The target was methylated-DNA--[protein]-cysteine S-methyltransferase from Alphaproteobacteria.

Target sequence: MSQNNNNYAAGFDTPLGRMILLAEDTSTENKKATSMQLIGLGFAGIKMNDEAVIADLSRQLGCQNVLSNPEKLRPLATQILDQPHKVPVSLRGTNFQKKVWRRLMEIPTGTTTTYGKISDNLQSAPRAVGTAVGKNPISLLVPCHRVIGSTGHLHGYRWGLDIKKSLLAAEGAPVSVAL

Starting nanobody binder, numbered sequentially along the chain: EVQLVESGGGLVQPGGSLRLSCAASGRTSGINYMAWYRQAPGKGRELVAGITKNGETLYADSVKGRFTISRDNAKNTLYLQMNSLRPEDTAVYYCAAFAPRKRGGLGHVMNVKYYWGQGTLVTVSS

Backbone model:
Amino acid sequence: MSQNNNNYAAGFDTPLGRMILLAEDTSTENKKATSMQLIGLGFAGIKMNDEAVIADLSRQLGCQNVLSNPEKLRPLATQILDQPHKVPVSLRGTNFQKKVWRRLMEIPTGTTTTYGKISDNLQSAPRAVGTAVGKNPISLLVPCHRVIGSTGHLHGYRWGLDIKKSLLAAEGAPVSVAL
Amino acid sequence: EVQLVESGGGLVQPGGSLRLSCAASGRTSGINYMAWYRQAPGKGRELVAGITKNGETLYADSVKGRFTISRDNAKNTLYLQMNSLRPEDTAVYYCAAFAPRKRGGLGHVMNVKYYWGQGTLVTVSS
Repeated sequence: MSQNNNNYAAGFDTPLGRMILLAEDTSTENKKATSMQLIGLGFAGIKMNDEAVIADLSRQLGCQNVLSNPEKLRPLATQILDQPHKVPVSLRGTNFQKKVWRRLMEIPTGTTTTYGKISDNLQSAPRAVGTAVGKNPISLLVPCHRVIGSTGHLHGYRWGLDIKKSLLAAEGAPVSVAL
Repeated sequence: EVQLVESGGGLVQPGGSLRLSCAASGRTSGINYMAWYRQAPGKGRELVAGITKNGETLYADSVKGRFTISRDNAKNTLYLQMNSLRPEDTAVYYCAAFAPRKRGGLGHVMNVKYYWGQGTLVTVSS
């Protein structure tokens, strides 16, 4: 059994889509003032409803009890949209996954890169990089949507290609949004 | 500093058509992407269609082939032509606009300012 922290989830309507948050309250473990950390961020829509997104993220992150609490998470949701650089994040995965995800965080808004460029940079196999990109638990803030194929092909997105296209278009990325 | 005003909603029979408009005013020169979202009773908002400044479009699978998004850059107006309407298209339809922030932050953050309209109701019923 992990530490005695509560996990909270909630969905929020945004212009980018229905954003689903999963966060851990570490106050029972940590005596410091700030205790809420974002551990998961996904999008609900036609492909997956709120409950499906929460279940998918919880399964990956090993969360046993997840409490619905929109009011507790609303400040975090606002912060993600207004001041994303200040969001407390706990990035959870294997050492290789985190290596990939940290590299994704270097892709500037409005730009894209390719799976091949990431795999060359990390001196790793393209398939392994692609799998790690697809397992990103904190969408948006870890900008896996900015990774595309070498021909401009979008490939996939964990929460649906429509959301990936919307995010790229909103950022002004020079990528065709047609399939 | 950008204001979005939707219009064109109403009551229509299944199989009918409506055209929605969204007038953008204010500092519109920075807007790269505009979109229509909808929210049905008891559900969250979902993307319907989007269009970039250069005319590139995207559509939710549920509306592809039935809805057409377009934009008049000279009038700063976004349109949604909705054909072959079904009862499940009943929703409040919202206009959204997106602009990159002038100074981008770190690559792990989204540096996009967004604007949201008040919505227009579309009811598809016999």

Nothing here was measured: every structure and every outcome was a computed prediction.

## Variant 1: Leu58

The starting design served as the first template. The edit put glycine in place of Leu58, a binder CDR2 residue that rested against the target's Lys165. The binder was predicted to bind worse, and the edit was dropped. The variant could not be placed reliably on the target, but glycine plausibly gave up useful packing and loosened the backbone.

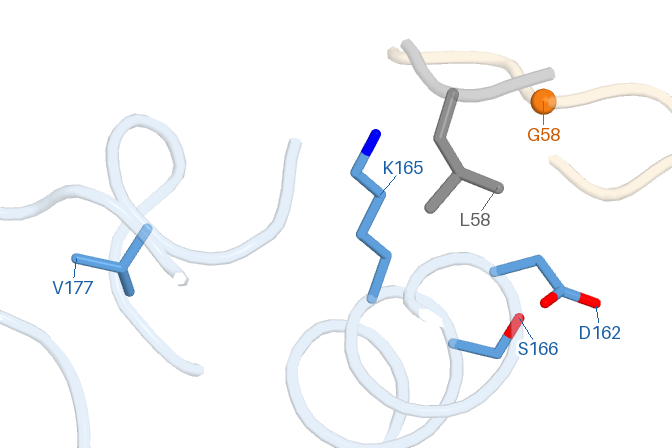
Glycine in place of Leu58 near target Asp162, Lys165, Ser166 and Val177, with the old side chain gray, the new residue orange and the target's residues blue. The close-ups each come from a single predicted structure, whose polar contacts are dashed; only those that persist from model to model count as bonds in the text.

## Variant 2: Thr52 and Arg101

This variant had tryptophan in place of Thr52 in CDR2 and methionine in place of Arg101 in CDR3. Thr52 had only grazed target Ala169, and Arg101 target Leu81 and Asp82. The binder bearing both was predicted to engage less tightly than the template, and neither was kept. Its position was uncertain. Tryptophan may have been too bulky, but neither edit was tested alone.

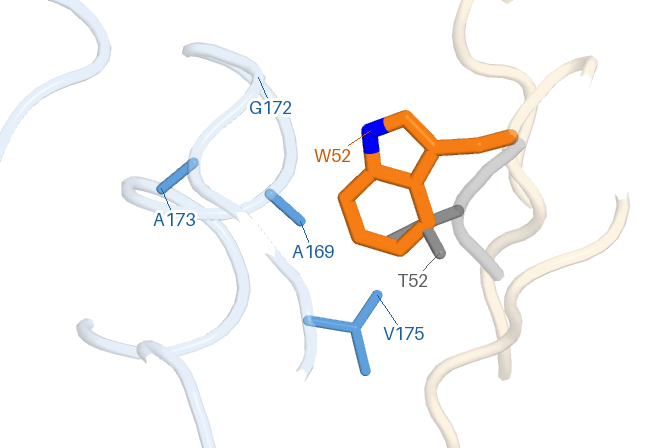
Tryptophan in place of Thr52, near target Ala169, Gly172, Ala173 and Val175.

## Variant 3: Tyr114

Histidine went in place of Tyr114, a CDR3 residue lying against target Pro15 and Leu81. With histidine present, the predicted hold stayed about the same, and the template stood. His114 touched both residues too, suggesting that a smaller ring could serve.

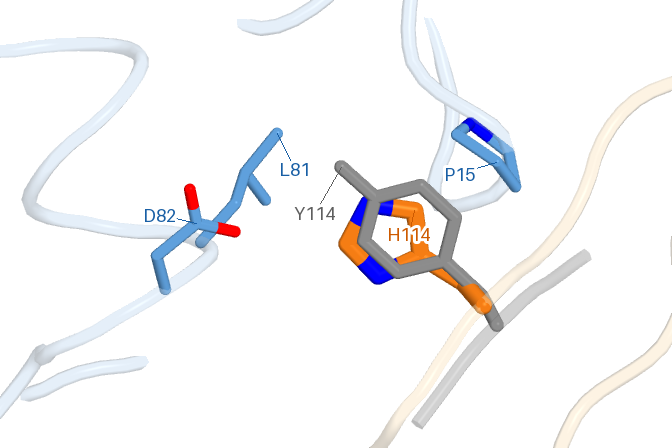
Histidine in place of Tyr114, near target Pro15, Leu81 and Asp82.

## Variant 4: Pro100

Leucine went in place of Pro100 in CDR3, which had just brushed target Glu171. The edit left the modelled complex about as stable as before and was not adopted. Leu100 packed against Glu171 and binder Tyr114 reached target Leu16, but binder Gly107 lost its backbone hydrogen bond with target Met105. These changes may have cancelled out.

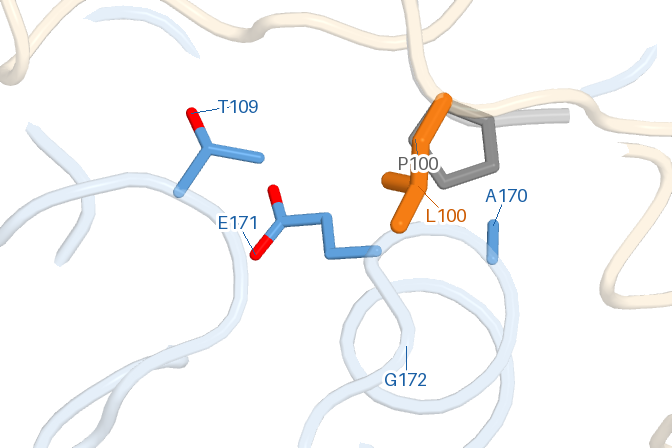
Leucine in place of Pro100, near target Thr109, Ala170, Glu171 and Gly172.

## Variant 5: Tyr114

Glycine in place of Tyr114 removed the ring that lay against target Pro15 and Leu81. The prediction flagged no real change in affinity, and the template kept its tyrosine. Gly114 scarcely reached Pro15, so the ring's packing seemed dispensable in this template.

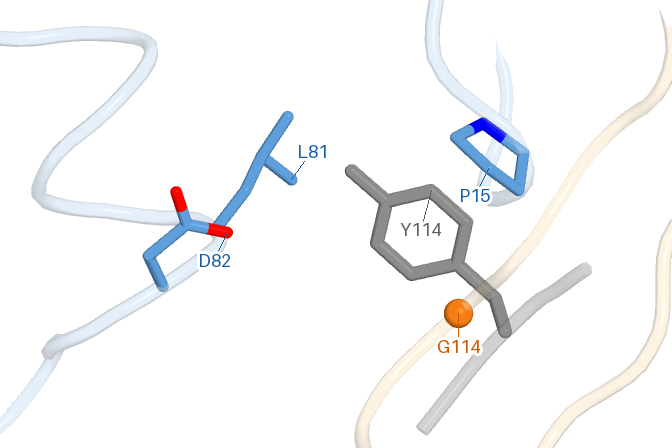
Glycine in place of Tyr114, near target Pro15, Leu81 and Asp82.

## Variant 6: Leu58

Alanine in place of Leu58 shortened the side chain that met target Lys165. The computed verdict was detrimental, and leucine stayed. No dependable complex emerged. Because alanine lacks glycine's unusual flexibility, lost side-chain packing was the simpler explanation for both results.

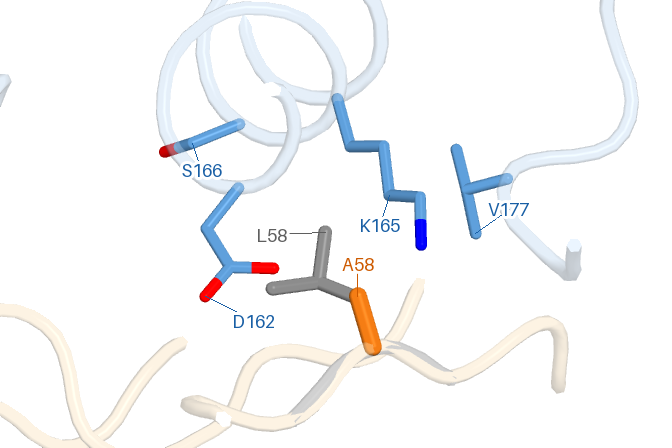
Alanine in place of Leu58, with the variant laid onto the template's pose, near target Asp162, Lys165, Ser166 and Val177.

## Variant 7: Ala96

Methionine went in place of Ala96, at the base of CDR3 and in faint contact with target Pro15. This made the binder bind worse in the prediction, so the template stood. The new contacts could not be established, though a long side chain may have crowded the binder's aromatic residues around Pro15.

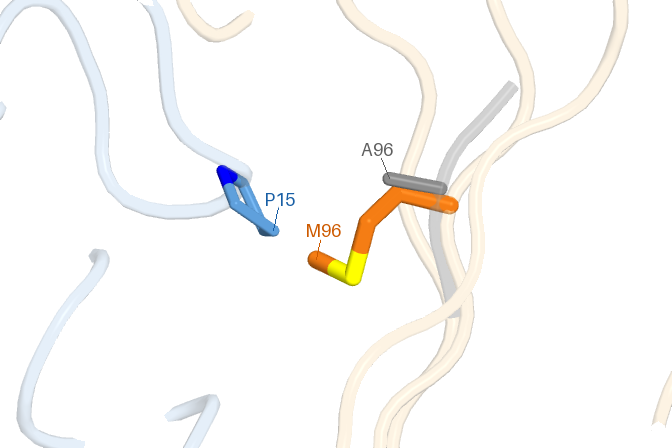
Methionine in place of Ala96, near target Pro15.

## Variant 8: Phe98 and Met110

Two CDR3 edits came together: valine in place of Phe98 and arginine in place of Met110. Phe98 had touched target Pro15, Leu16 and Ala170, and Met110 target Leu16 and Leu140. The variant was predicted to engage less tightly than the template and was set aside. It had no reliable placement. Losing a ring or bringing charge onto this nonpolar surface could each have been responsible.

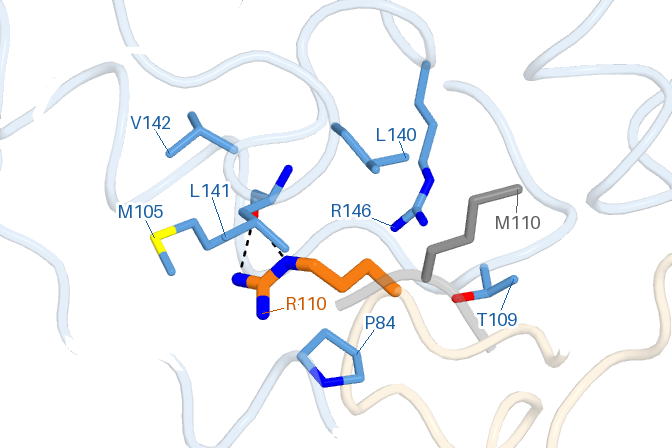
Arginine in place of Met110, near target Met105, Thr109, Leu140 and Arg146.

## Variant 9: Asn32

Glycine went in place of Asn32, a CDR1 residue that leaned on target Gly172. With this edit present, the predicted hold tightened, and the variant became the template. Gly32 made no lasting target contact. Elsewhere, binder Tyr114 gained a hydrogen bond to the backbone of target Leu81, while binder Tyr33 lost its bond to target Ser166. The benefit was probably indirect, perhaps from letting the loops settle differently.

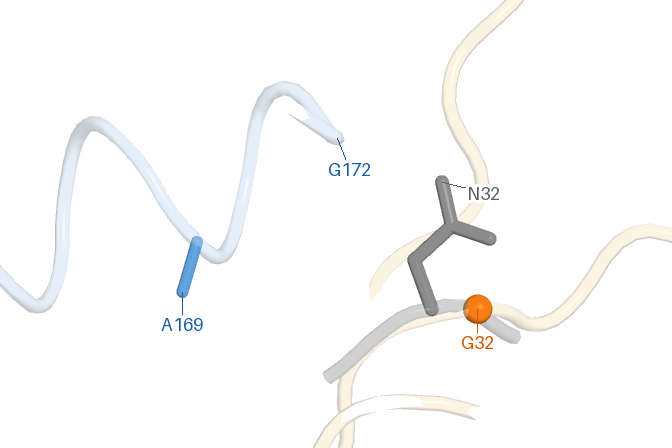
Glycine in place of Asn32, near target Ala169 and Gly172.

## Variant 10: Tyr114

Isoleucine went in place of Tyr114, which now touched target Pro15, Leu16 and Leu81 and hydrogen-bonded to the Leu81 backbone. The edit greatly destabilized the modelled complex and was rejected. No trustworthy arrangement was found. Since histidine and glycine had been tolerated earlier, the tyrosine may have mattered more in this template, or isoleucine's branching near the backbone may have fitted poorly.

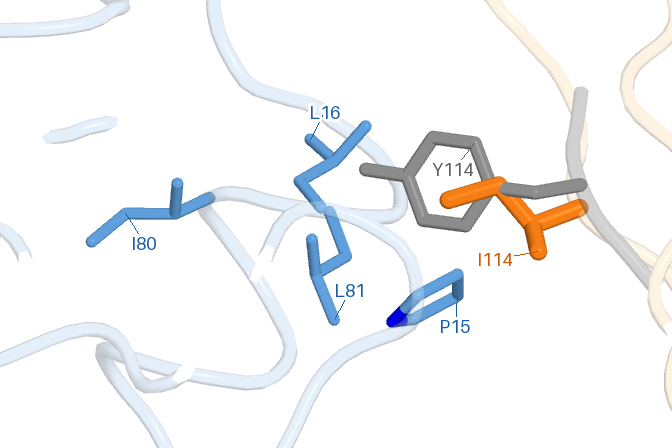
Isoleucine in place of Tyr114, near target Pro15, Leu16, Ile80 and Leu81.

## Variant 11: Val112

Threonine went in place of Val112, a CDR3 residue set against target Ala170 and Glu171. The prediction flagged a loss of affinity, and valine remained. The new contacts were uncertain. Threonine has nearly valine's shape but trades a methyl for a hydroxyl, so burying a polar group was a plausible cost.

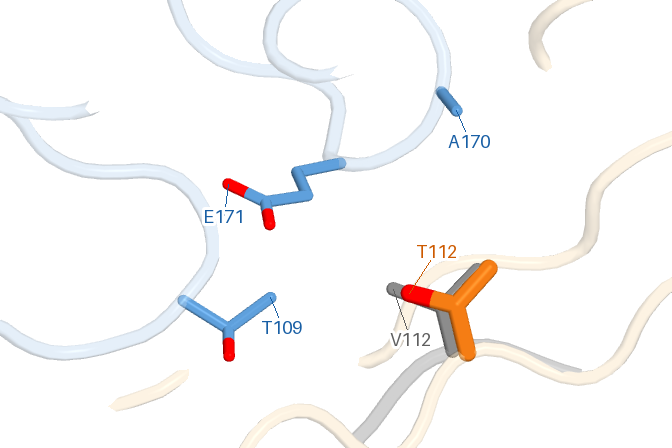
Threonine in place of Val112, near target Thr109, Ala170 and Glu171.

## Variant 12: Leu58 and Gly107

This variant carried tyrosine in place of Leu58 and valine in place of Gly107. Leu58 had touched target Lys165, while the Gly107 backbone in CDR3 had hydrogen-bonded to target Met105 and Arg146. The computed verdict was strongly detrimental, and both edits were dropped. The binder could not be positioned with confidence. Valine may have distorted the loop, or tyrosine may have been too large; their effects could not be separated.

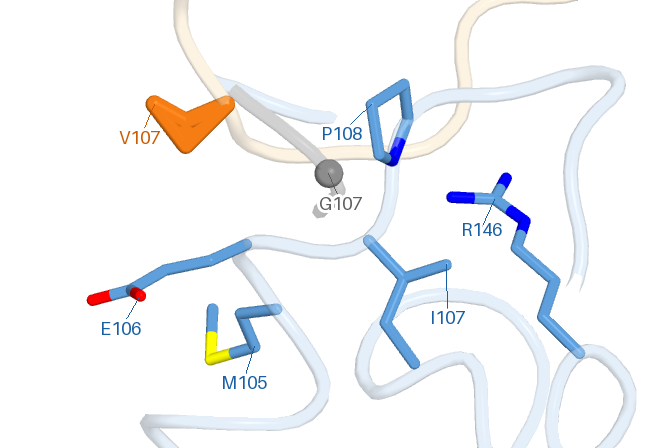
Valine in place of Gly107, near target Met105, Glu106, Ile107, Pro108 and Arg146.

## Variant 13: Phe98

Leucine went in place of Phe98, whose ring covered target Pro15, Leu16 and Ala170. The binder was predicted to bind far worse, and the template stood. Although no reliable structure resulted, the outcome suggested that nonpolar character alone was insufficient. A flat aromatic face can stack on a proline ring in a way that leucine cannot.

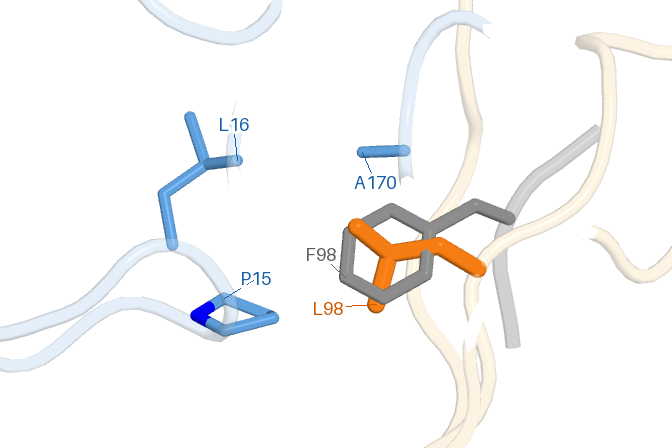
Leucine in place of Phe98, near target Pro15, Leu16 and Ala170.

## Variant 14: Glu56 and Val109

Aspartate went in place of Glu56 in CDR2, and glycine in place of Val109 in CDR3. Glu56 had skimmed target Val175 and Ser176. Val109 had touched target His85 and hydrogen-bonded through its backbone to target Thr109. The binder bearing both edits was predicted to engage more tightly than the template, and replaced it.

Asp56 had no persistent target contact, while the Gly109 backbone bonded to target Arg146. Binder Tyr33 regained its bond to target Ser166, binder Tyr37 met target Leu16, and binder Asp61 came near the like-charged target Asp162. Binder His108 lost a backbone bond with target Met105, and binder Val112 lost contact with target Ala170. Glycine may have eased the loop's fit, but neither edit could be credited alone.

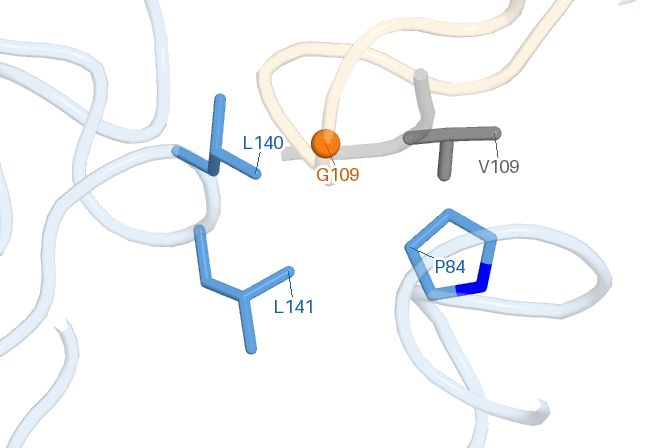
Glycine in place of Val109, with the old binder laid onto the new pose, near target Pro84, Leu140 and Leu141.

## Variant 15: Leu58

Glycine in place of Leu58 was tried on the new template, where leucine still lay against target Lys165. With glycine present, the predicted hold loosened sharply, and the edit was discarded. The placement was again unreliable, but the result fitted a continuing need for leucine's packing.

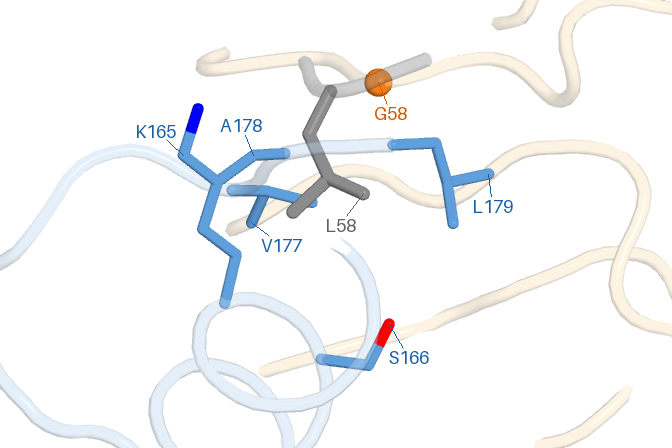
Glycine in place of Leu58, near target Lys165, Ser166, Val177, Ala178 and Leu179.

## Variant 16: Phe98

Tyrosine in place of Phe98 added a hydroxyl to the ring that touched target Pro15, Leu16 and Ala170. The edit stabilized the modelled complex and was carried forward. Tyr98 still packed against Pro15 and Ala170, though no longer Leu16, and hydrogen-bonded to the Pro15 backbone. Binder Leu58 gained contact with target Asp162, while binder Tyr37 lost its packing on target Pro15 and Leu16, and binder Trp116 on target Asp13. Keeping the ring while adding a hydrogen bond likely explained the gain.

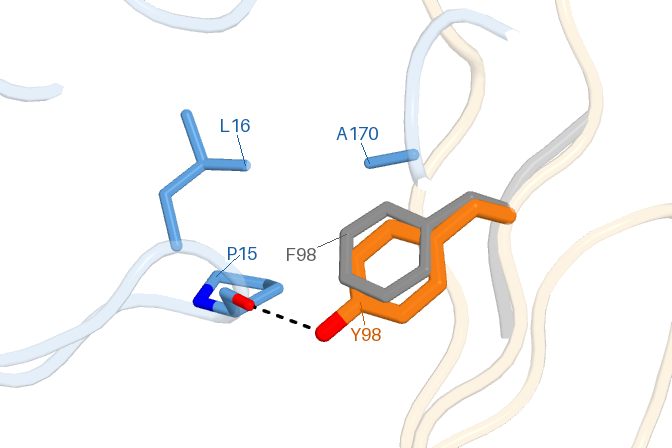
Tyrosine in place of Phe98, near target Pro15, Leu16 and Ala170.

## The final design and what the target favored

Variant 16 was the best design overall: EVQLVESGGGLVQPGGSLRLSCAASGRTSGIGYMAWYRQAPGKGRELVAGITKNGDTLYADSVKGRFTISRDNAKNTLYLQMNSLRPEDTAVYYCAAYAPRKRGGLGHGMNVKYYWGQGTLVTVSS

It carried glycine in place of Asn32, aspartate in place of Glu56, tyrosine in place of Phe98 and glycine in place of Val109. It was predicted to bind far better than the start, with moderate confidence in the modelled interface.

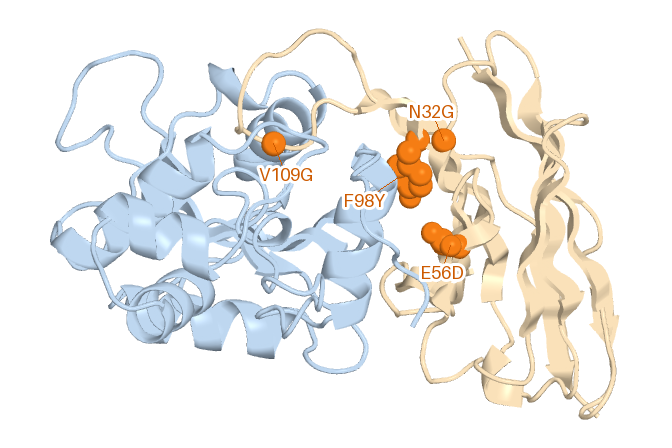
The whole final complex, with the target pale blue, the binder pale orange and the side chains that differ from the start as orange spheres.

The predictions favored a binder that covered the target's nonpolar patch around Pro15, Leu16 and Ala170. Binder position 98 called for an aromatic ring, best of all tyrosine, which also bonded to the target backbone. Met110 lay against target Leu16, Leu140 and Leu167, though it was never edited alone. Leucine was preferred at binder position 58, against the target helix bearing Lys165, and valine over threonine at 112.

Glycines at binder positions 107 and 109 offered backbone hydrogen bonds to target Arg146, although the evidence for each came from paired edits, and glycine was favored at 32. Tyrosine was the safest choice at 114. Binder Tyr33, Tyr37, Gln39 and Arg45 supplied hydrogen bonds but went untested. The predictions disfavored small residues at 58, aliphatic ones at 98, methionine at 96, a polar group at 112 and isoleucine at 114.